A leucine on an exposed strand, with lysines and a glutamate nearby, marks the site that a 115-residue nanobody addresses on its target, a HipA N-terminal subdomain 1 domain-containing protein.

Target sequence: MSRKGKVFNQGVLAGLLEESEEGYIFQYDSDYLARSGSRPICLTMPKQKEPYVSEHLFPFFHGLLAEGVTKDLQCRDLKIDENDHFGRLLKTANFDIIGSVTVEEGLSL

Starting nanobody sequence: QLQLVESGGGLVQAGGSMRLSCAASRNISDTRAGWHRQAPGKQRELVAKIVGTYTDHADSVKGRFTISRDNTKNTVYLQMNSLKVEDTAVYYCAAYEIKDDEDYWGQGTQVTVSS

In silico complex, binder last:
């Protein structure tokens, strides 16, 4: 299958972000949508049943990536191609840094 | 545990059509499902995937193959039209279940396209 990231909001599984042939797909988890009081992960991606599809990594997720010196240290220390933005997301956004949303790399193989 | 069983493969003449079926052991309406194939001596490659109502197909099969799902039968289909010898491969059904964090694979079904 393709690379994927489990997306949590305040520690609750909110959805799945996955790579595709033509870009990226984000879909909210159905239990999350049904949960009373759950908030969307961001203002530009309101809760809905249908998946979001984009040719490029969604701006919200791109915004979770470190910049400047921190980016340089992360990419060097983890041996990550800094231009592989989705790979960086999967390896570096697995804890709450600035907001409530984290991304954990989904197990495959 | 999710079990996937492919059927519908076999021998077909070039230019012909064939439909593969993938029966799931439980409801898969919320899963990401797809078809992959592996030709002799080649790496397994994605053919098509379905996420909710969204479908995506590899460039090599666009316009000829169509993935679909019937949630009332827990079945994923691959309709293959205008078949070419290059489409000869073992075709695998796959699904990802987020709650299990696991990819599930069928046993595969052989498709052989003769000229």
């Amino acid at each position: 299958m393709s690379r994927k990231g489990k997306v949590f909001n305040q520690g609750v599984l909110a959805g799945l972000l996955e790579e595709s042939e033509e870009g990226y797909i984000f879909q909210y988890d159905s239990d999350y949508l049904a949960r009373s009081g759950s908030r969307p992960i961001c203002l530009t991606m309101p809760k809905q049943k249908e998946p979001y599809v984009s040719e490029h990594l969604f701006p919200f997720f791109h915004g979770l990536l470190a910049e400047g010196v921190t980016k340089d240290l992360q990419c060097r220390d983890l041996k990550i191609d800094e231009n592989d933005h989705f790979g960086r997301l999967l390896k570096t956004a697995n804890f709450d840094i600035i907001g409530s949303v984290t991304v954990e790399e989904g197990l495959s193989l | 545990q999710l079990q996937l069983v492919e059927s519908g493969g076999g021998l077909v003449q070039a230019g012909g059509s064939m439909r593969l079926s993938c029966a799931a052991s439980r409801n898969i309406s919320d899963t990401r499902a797809g078809w992959h194939r592996q030709a002799p001596g080649k790496q397994r490659e994605l053919v098509a995937k379905i996420v909710g109502t969204y479908t995506d197909h590899a460039d090599s099969v666009k316009g000829r193959f169509t993935i679909s799902r019937d949630n009332t039968k827990n079945t994923v289909y691959l309709q293959m039209n205008s078949l070419k010898v290059e489409d000869t491969a073992v075709y695998y059904c796959a699904a990802y279940e987020i709650k299990d964090d696991e990819d599930y694979w069928g046993q595969g079904t052989q498709v052989t396209v003769s000229s």

Every structure and binding outcome here comes from prediction, and none has been measured. Residues are numbered sequentially along each chain rather than by an antibody scheme, and all mutations are in the binder.

In the starting model, that leucine, target Leu16, lies against binder Arg32 in CDR1 and Tyr96 and Ile98 in CDR3. Charged CDR3 residues pair with target Lys4, Lys6, Asp29 and Asp31, while CDR2 covers target Ile25 and Val53 beside an acidic loop bearing Glu21 and Glu22.

As a result of Asp56Phe and Ile98Leu, the first mutant gains predicted affinity. In CDR2, Asp56 hydrogen-bonds to the backbone of target Glu21 but sits near the like charge of Glu22, whereas phenylalanine rests against Glu22. In CDR3, Leu98 keeps the isoleucine's contacts with target Lys6, Leu13 and Leu16 and adds Gly15 and Asp29. Relief of repulsion and a fuller fit may both contribute. This mutant becomes the running best.

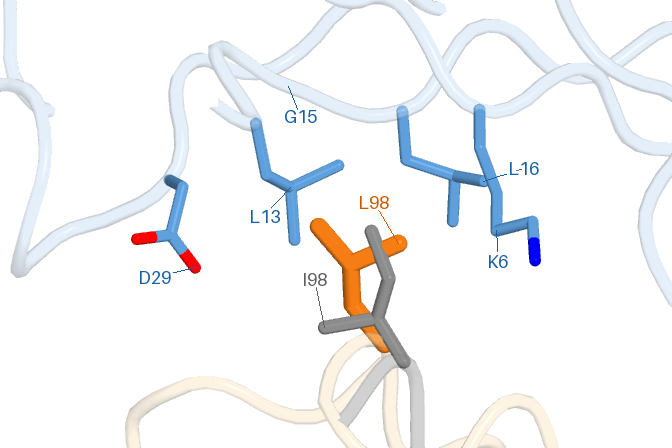
Ile98Leu with target Lys6, Leu13, Gly15, Leu16 and Asp29, showing the old side chain in gray, the new one in orange and target residues in blue. In every panel, a dashed line is a polar contact in that particular model; a bond that most other predictions lack is treated as absent in the text.

In terms of predicted binding, Arg32Val with Gly52Asn and Asp101Val is a large step backward from the running best. The mutant cannot be placed reliably, so only the earlier contacts offer clues. Arg32 and Asp101 form salt bridges with target Glu18 and Lys6, respectively, which valine cannot do, and Gly52 in CDR2 only grazes target Gln27 and Glu50. The effects cannot be separated, and all three mutations are dropped.

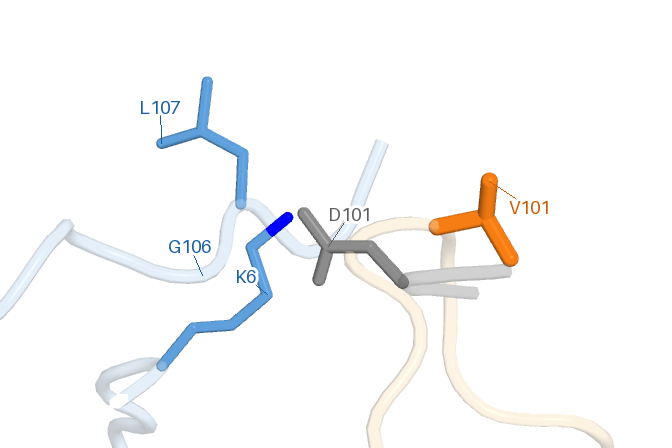
Asp101Val with target Lys6, Gly106 and Leu107.

The expectation is that Asp30Arg weakens binding. The CDR1 aspartate hydrogen-bonds to target Ser30, on a helix, while arginine merely leans against that serine. A short hydrogen-bond acceptor appears to suit this spot better than a long cation, and Asp30 stays.

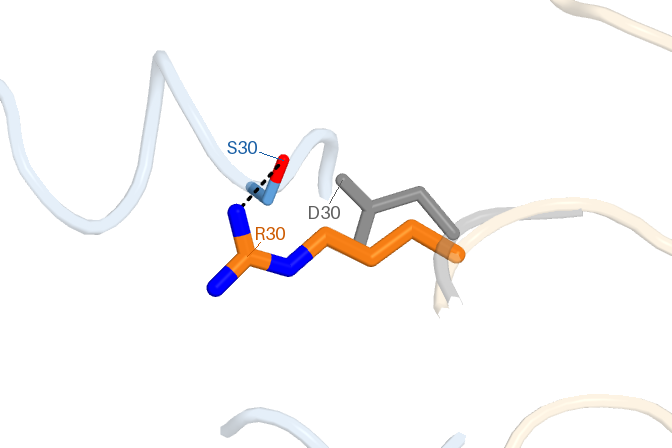
Binder mutation Asp30Arg with target Ser30.

If Tyr54Phe, Tyr96Phe and Asp103Asn were made together, binding would be expected to suffer. Both rings keep their partners, Phe54 on target Ile25 and Val53 and Phe96 on target Lys4 and Leu16. In CDR3, Asn103 still touches target Leu109 but lacks the aspartate's salt bridge to Lys4. That is the visible loss, although the missing hydroxyls could also matter. None of these mutations is retained.

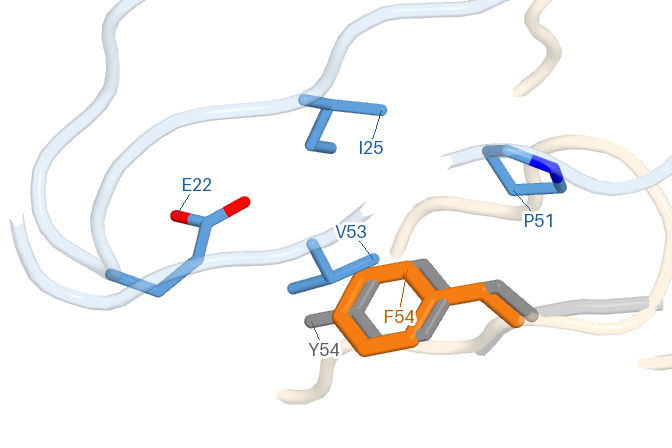
Tyr54Phe with target Glu22, Ile25, Pro51 and Val53.

Binding is next modelled for Arg32Pro, Thr53Ser and Phe56Tyr, which together help. Proline gives up the arginine's salt bridge to target Glu18 and its hydrogen bonds to the backbone of Leu16 and Ile25, leaving only glancing contact. In CDR2, Ser53 preserves the threonine's hydrogen bonds to target Glu50, and Tyr56 spreads over target Glu21 as well as Glu22. Nearby, binder Tyr54 gains a hydrogen bond to target Glu22, while binder Lys49 loses its links to that glutamate and to target Ser20. This mixed exchange does not clearly explain the gain, but it suggests that Arg32 is dispensable here. All three mutations enter the running best.

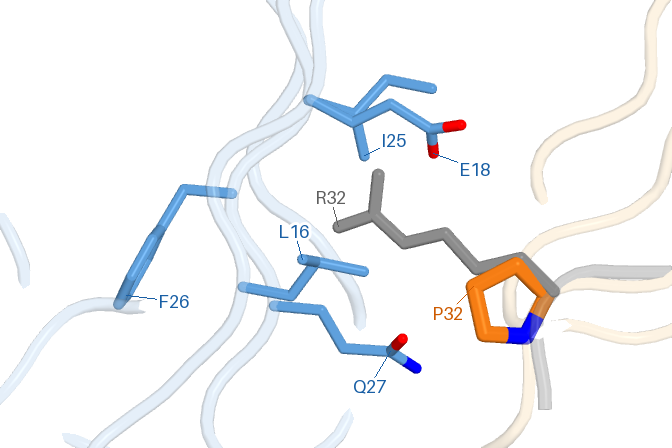
Arg32Pro with target Leu16, Glu18, Ile25, Phe26 and Gln27.

As a result of Asp30Arg and Tyr96Trp, much predicted affinity is lost, and no dependable complex emerges. In the running best, Asp30 touches target Ser30 and Tyr96 lies across target Lys4 and Leu16. Asp30Arg alone costs less in the earlier background, hinting that the bulkier indole adds a poor fit of its own. The pair is discarded.

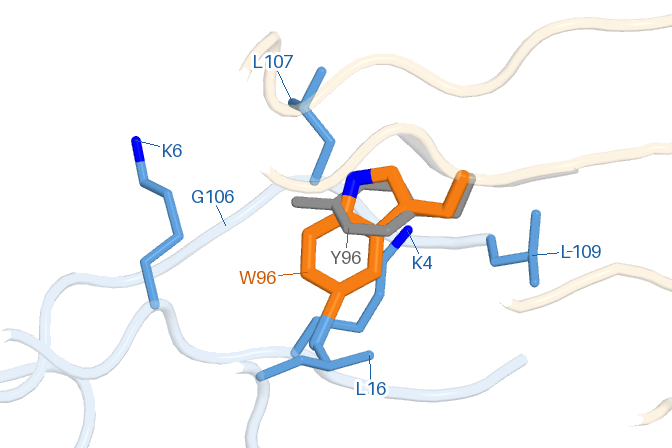
Tyr96Trp with target Lys4, Lys6, Leu16 and Leu107.

In terms of computed binding, the combination of Asp30Met, Ser53Asn and Tyr96Glu falls far behind the running best. Its placement is uncertain, but the mutations alter the contacts with target Ser30, Glu50 and the Lys4–Leu16 surface, respectively. Glutamate might seem a match for the lysine, yet a carboxylate is probably a poor cover for the adjoining leucine. The other mutations may share the blame, and none is kept.

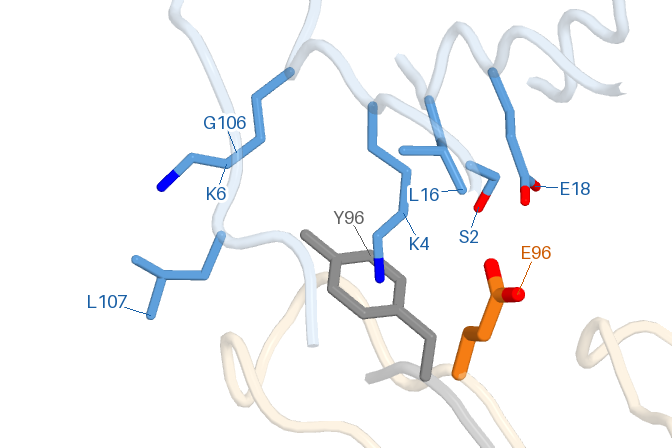
Tyr96Glu with target Lys4, Lys6, Leu16 and Glu18.

The prediction is that Lys49Arg, Tyr96Leu and Lys99His together weaken binding sharply, leaving no well-defined arrangement. Beforehand, Lys49 in CDR2 pairs with target Glu18, and Lys99 in CDR3 with target Asp29 and Asp31. Arginine conserves the charge, but histidine is shorter and mostly neutral, and leucine lacks the flat face that Tyr96 offers target Lys4 and Leu16. Any of the three could contribute, and the running best stands.

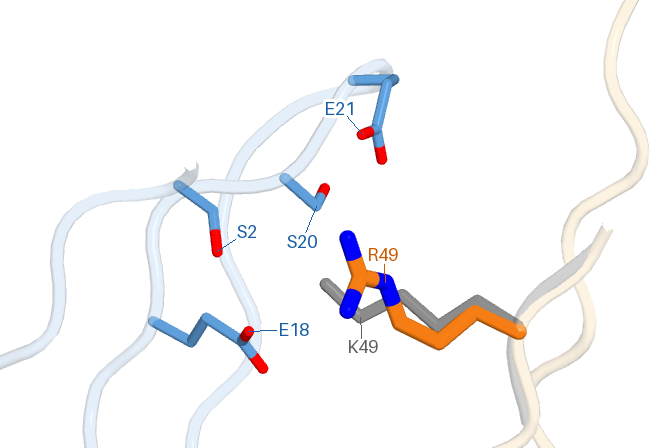
Lys49Arg, laid onto the earlier design's pose, with target Ser2, Glu18, Ser20 and Glu21.

If Tyr96Ala alone were made, predicted binding would be severely compromised. The mutant finds no settled position on the target. A methyl group cannot span target Leu16 and the aliphatic stem of Lys4 as the ring does, so this isolated change points to Tyr96 as an anchor. The tyrosine remains.

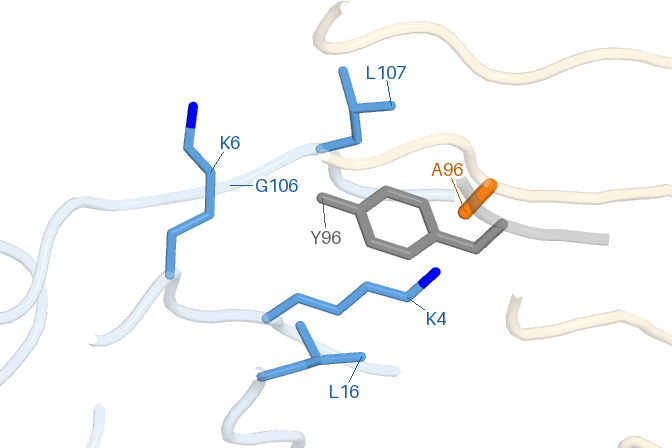
Tyr96Ala with target Lys4, Lys6 and Leu16.

Binding is computed for Asp30Asn, Ser53Gly and Tyr54Lys, which together hurt it greatly and are set aside. The new contacts cannot be read with confidence. Asparagine removes a charge beside target Ser30, glycine removes the hydroxyl that bonds to target Glu50, and lysine replaces the ring lying on target Ile25 and Val53. A charge on that nonpolar patch is a plausible cause, though it is not isolated here.

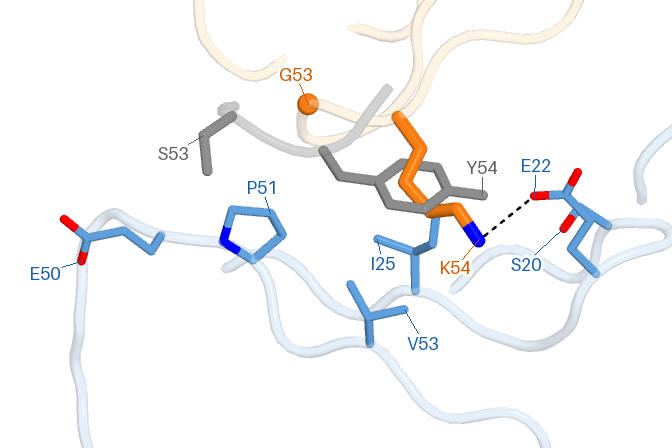
Tyr54Lys and Ser53Gly with target Glu22, Ile25, Glu50 and Val53.

As a result of Lys99Phe, predicted affinity drops steeply, and the model yields no trustworthy binding mode. The lysine bridges target Asp29 and Asp31, whereas a phenyl ring offers these carboxylates neither a charge nor a hydrogen-bond donor. The acidic pair seems to call for a cation, and Lys99 is kept.

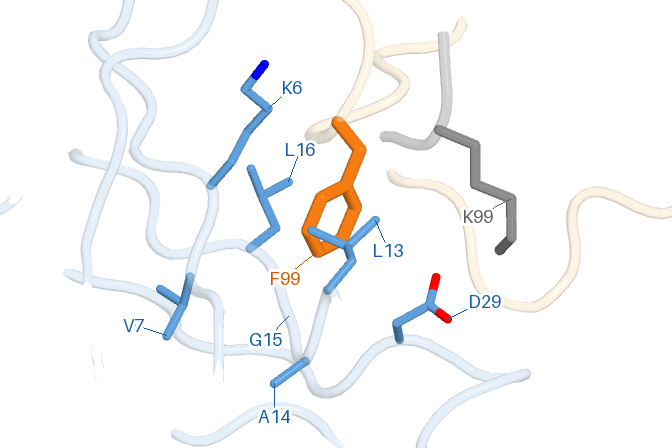
Lys99Phe, laid onto the earlier design's pose, with target Lys6, Leu13, Leu16 and Asp29.

In terms of modelled binding, Tyr54Asp is a major step backward, with no reliable docking. The tyrosine covers target Ile25 and Val53 and hydrogen-bonds to Glu22. Aspartate would likely uncover the nonpolar pair and repel the glutamate, so the loss may be both hydrophobic and electrostatic. The running best is unchanged.

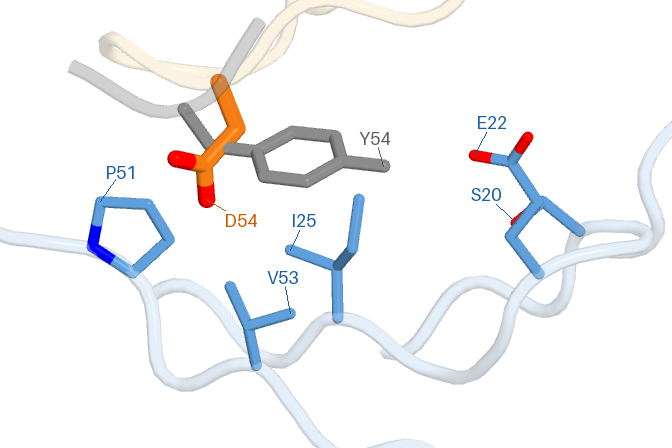
Tyr54Asp with target Ser20, Glu22, Ile25, Pro51 and Val53.

The expectation is that Asp103Tyr strengthens binding. In the running best, Asp103 no longer makes its earlier salt bridge and only brushes target Met1, Lys4, Ser108 and Leu109. Tyrosine hydrogen-bonds to target Lys4 and nestles against it, Leu107 and Leu109, and binder Trp105 in the framework now meets Leu109 too. The gain plausibly comes from filling a loose edge with a ring that suits the leucines while remaining polar enough for the lysine. Asp103Tyr is carried forward.

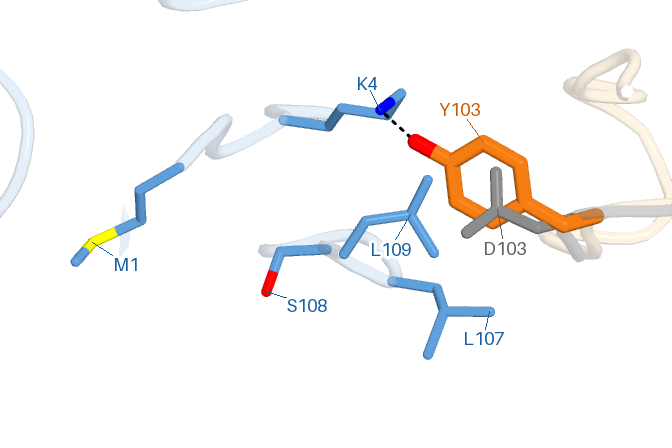
Asp103Tyr with target Met1, Lys4, Leu107, Ser108 and Leu109.

If Asp101Arg were made, binding would be expected to deteriorate badly, and no credible complex is obtained. Asp101 forms a salt bridge with target Lys6, lies against Gly106 and Leu107, and hydrogen-bonds to the Leu107 backbone. Reversing the charge would presumably turn attraction into repulsion and forfeit the backbone bond. The aspartate stays.

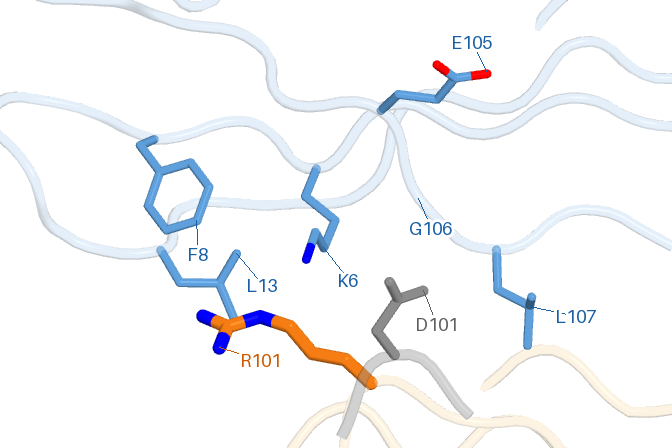
Asp101Arg, laid onto the earlier design's pose, with target Lys6, Glu105, Gly106 and Leu107.

Binding is modelled for Leu98Ile with Asp101Pro, which hurts it markedly. The restored isoleucine still touches target Leu13, Gly15 and Leu16 but loses Lys6 and Asp29. Proline only skims target Lys6 and Leu107, without the aspartate's salt bridge or backbone hydrogen bond, and binder Asp30 loses its hydrogen bond to target Ser30. Both mutations thus withdraw from target Lys6, which may explain the size of the loss. Neither is adopted.

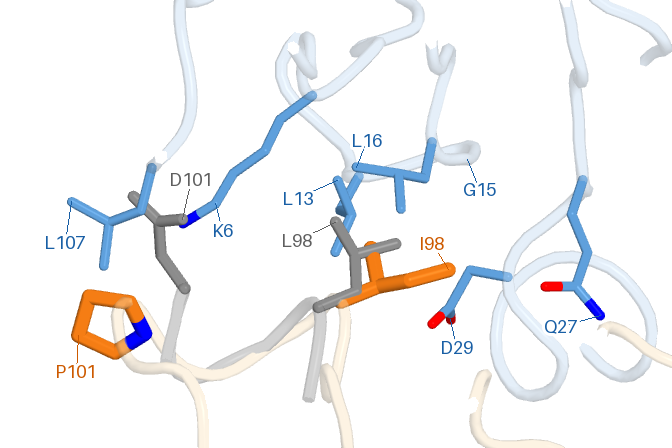
Leu98Ile and Asp101Pro with target Lys6, Leu13, Leu16, Asp29 and Leu107.

As a result of Tyr96Asn and Asp101Leu, a great deal of computed affinity is lost, and the binder's position becomes uncertain. A small amide replaces the ring on target Lys4 and Leu16, and a hydrocarbon replaces the carboxylate at target Lys6. Single mutants show that both positions are sensitive, so either change might suffice. The pair is rejected.

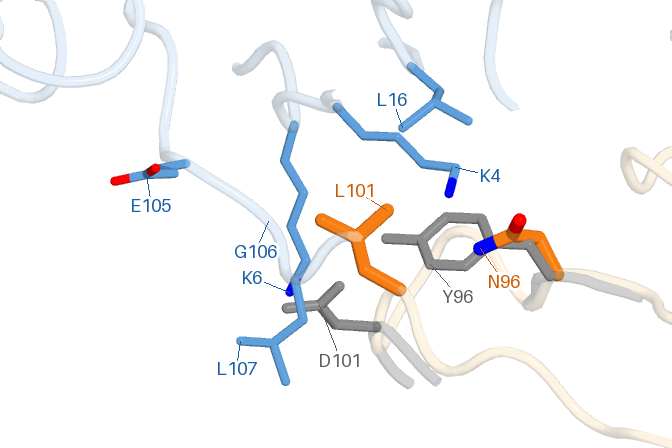
Asp101Leu and Tyr96Asn with target Lys4, Lys6, Leu16 and Leu107.

In terms of predicted binding, Lys99Arg is neither a clear gain nor a clear loss relative to the running best. Arginine preserves the salt bridges to target Asp29 and Asp31 and adds contact with Leu13, to no evident benefit. Positive charge appears to matter more than which side chain carries it, and the running best keeps lysine.

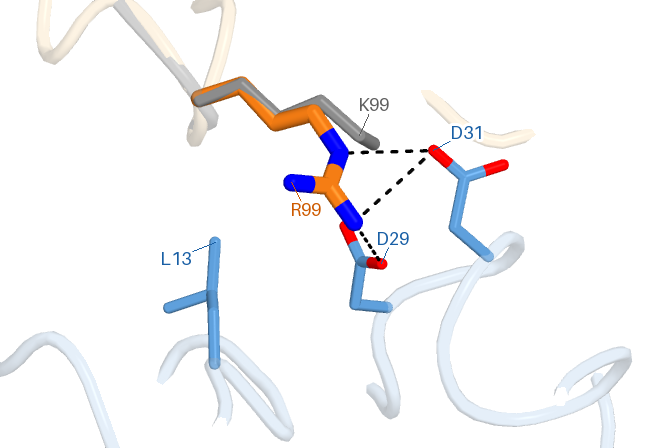
Lys99Arg with target Leu13, Asp29 and Asp31.

The best design overall differs from the start by Arg32Pro, Thr53Ser, Asp56Tyr, Ile98Leu and Asp103Tyr. It is predicted to bind far better than the starting nanobody, and its interface is modelled with confidence.

Final nanobody sequence: QLQLVESGGGLVQAGGSMRLSCAASRNISDTPAGWHRQAPGKQRELVAKIVGSYTYHADSVKGRFTISRDNTKNTVYLQMNSLKVEDTAVYYCAAYELKDDEYYWGQGTQVTVSS

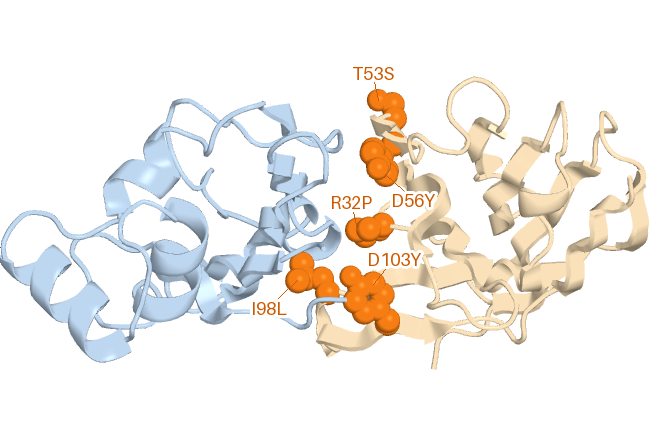
The whole final complex, with the target in pale blue, the binder in pale orange and the side chains that differ from the start as orange spheres.

Against this target, the predictions favor a CDR3 that combines nonpolar cover with matched charges. Binder Tyr96 lies over target Lys4 and Leu16, and binder Tyr103 joins that lysine to the target's C-terminal leucines. Aspartate at binder position 101 meets target Lys6 and the Leu107 backbone, while lysine or arginine at 99 meets target Asp29 and Asp31. Elsewhere, the models prefer binder Tyr54 over target Ile25 and Val53, and aspartate rather than arginine at binder position 30. Binder Leu98 beside target Leu13, Tyr56 against the target's acidic loop, Ser53 at target Glu50 and the lightly engaged binder Pro32 are also favored, though only as parts of combinations.

The predictions argue against stripping the ring from binder position 54 or 96, removing the positive charge at 99, or replacing the carboxylate at 101. Even other aromatics at 96 appear only in mutants that fare worse, so tyrosine is the best-supported choice there.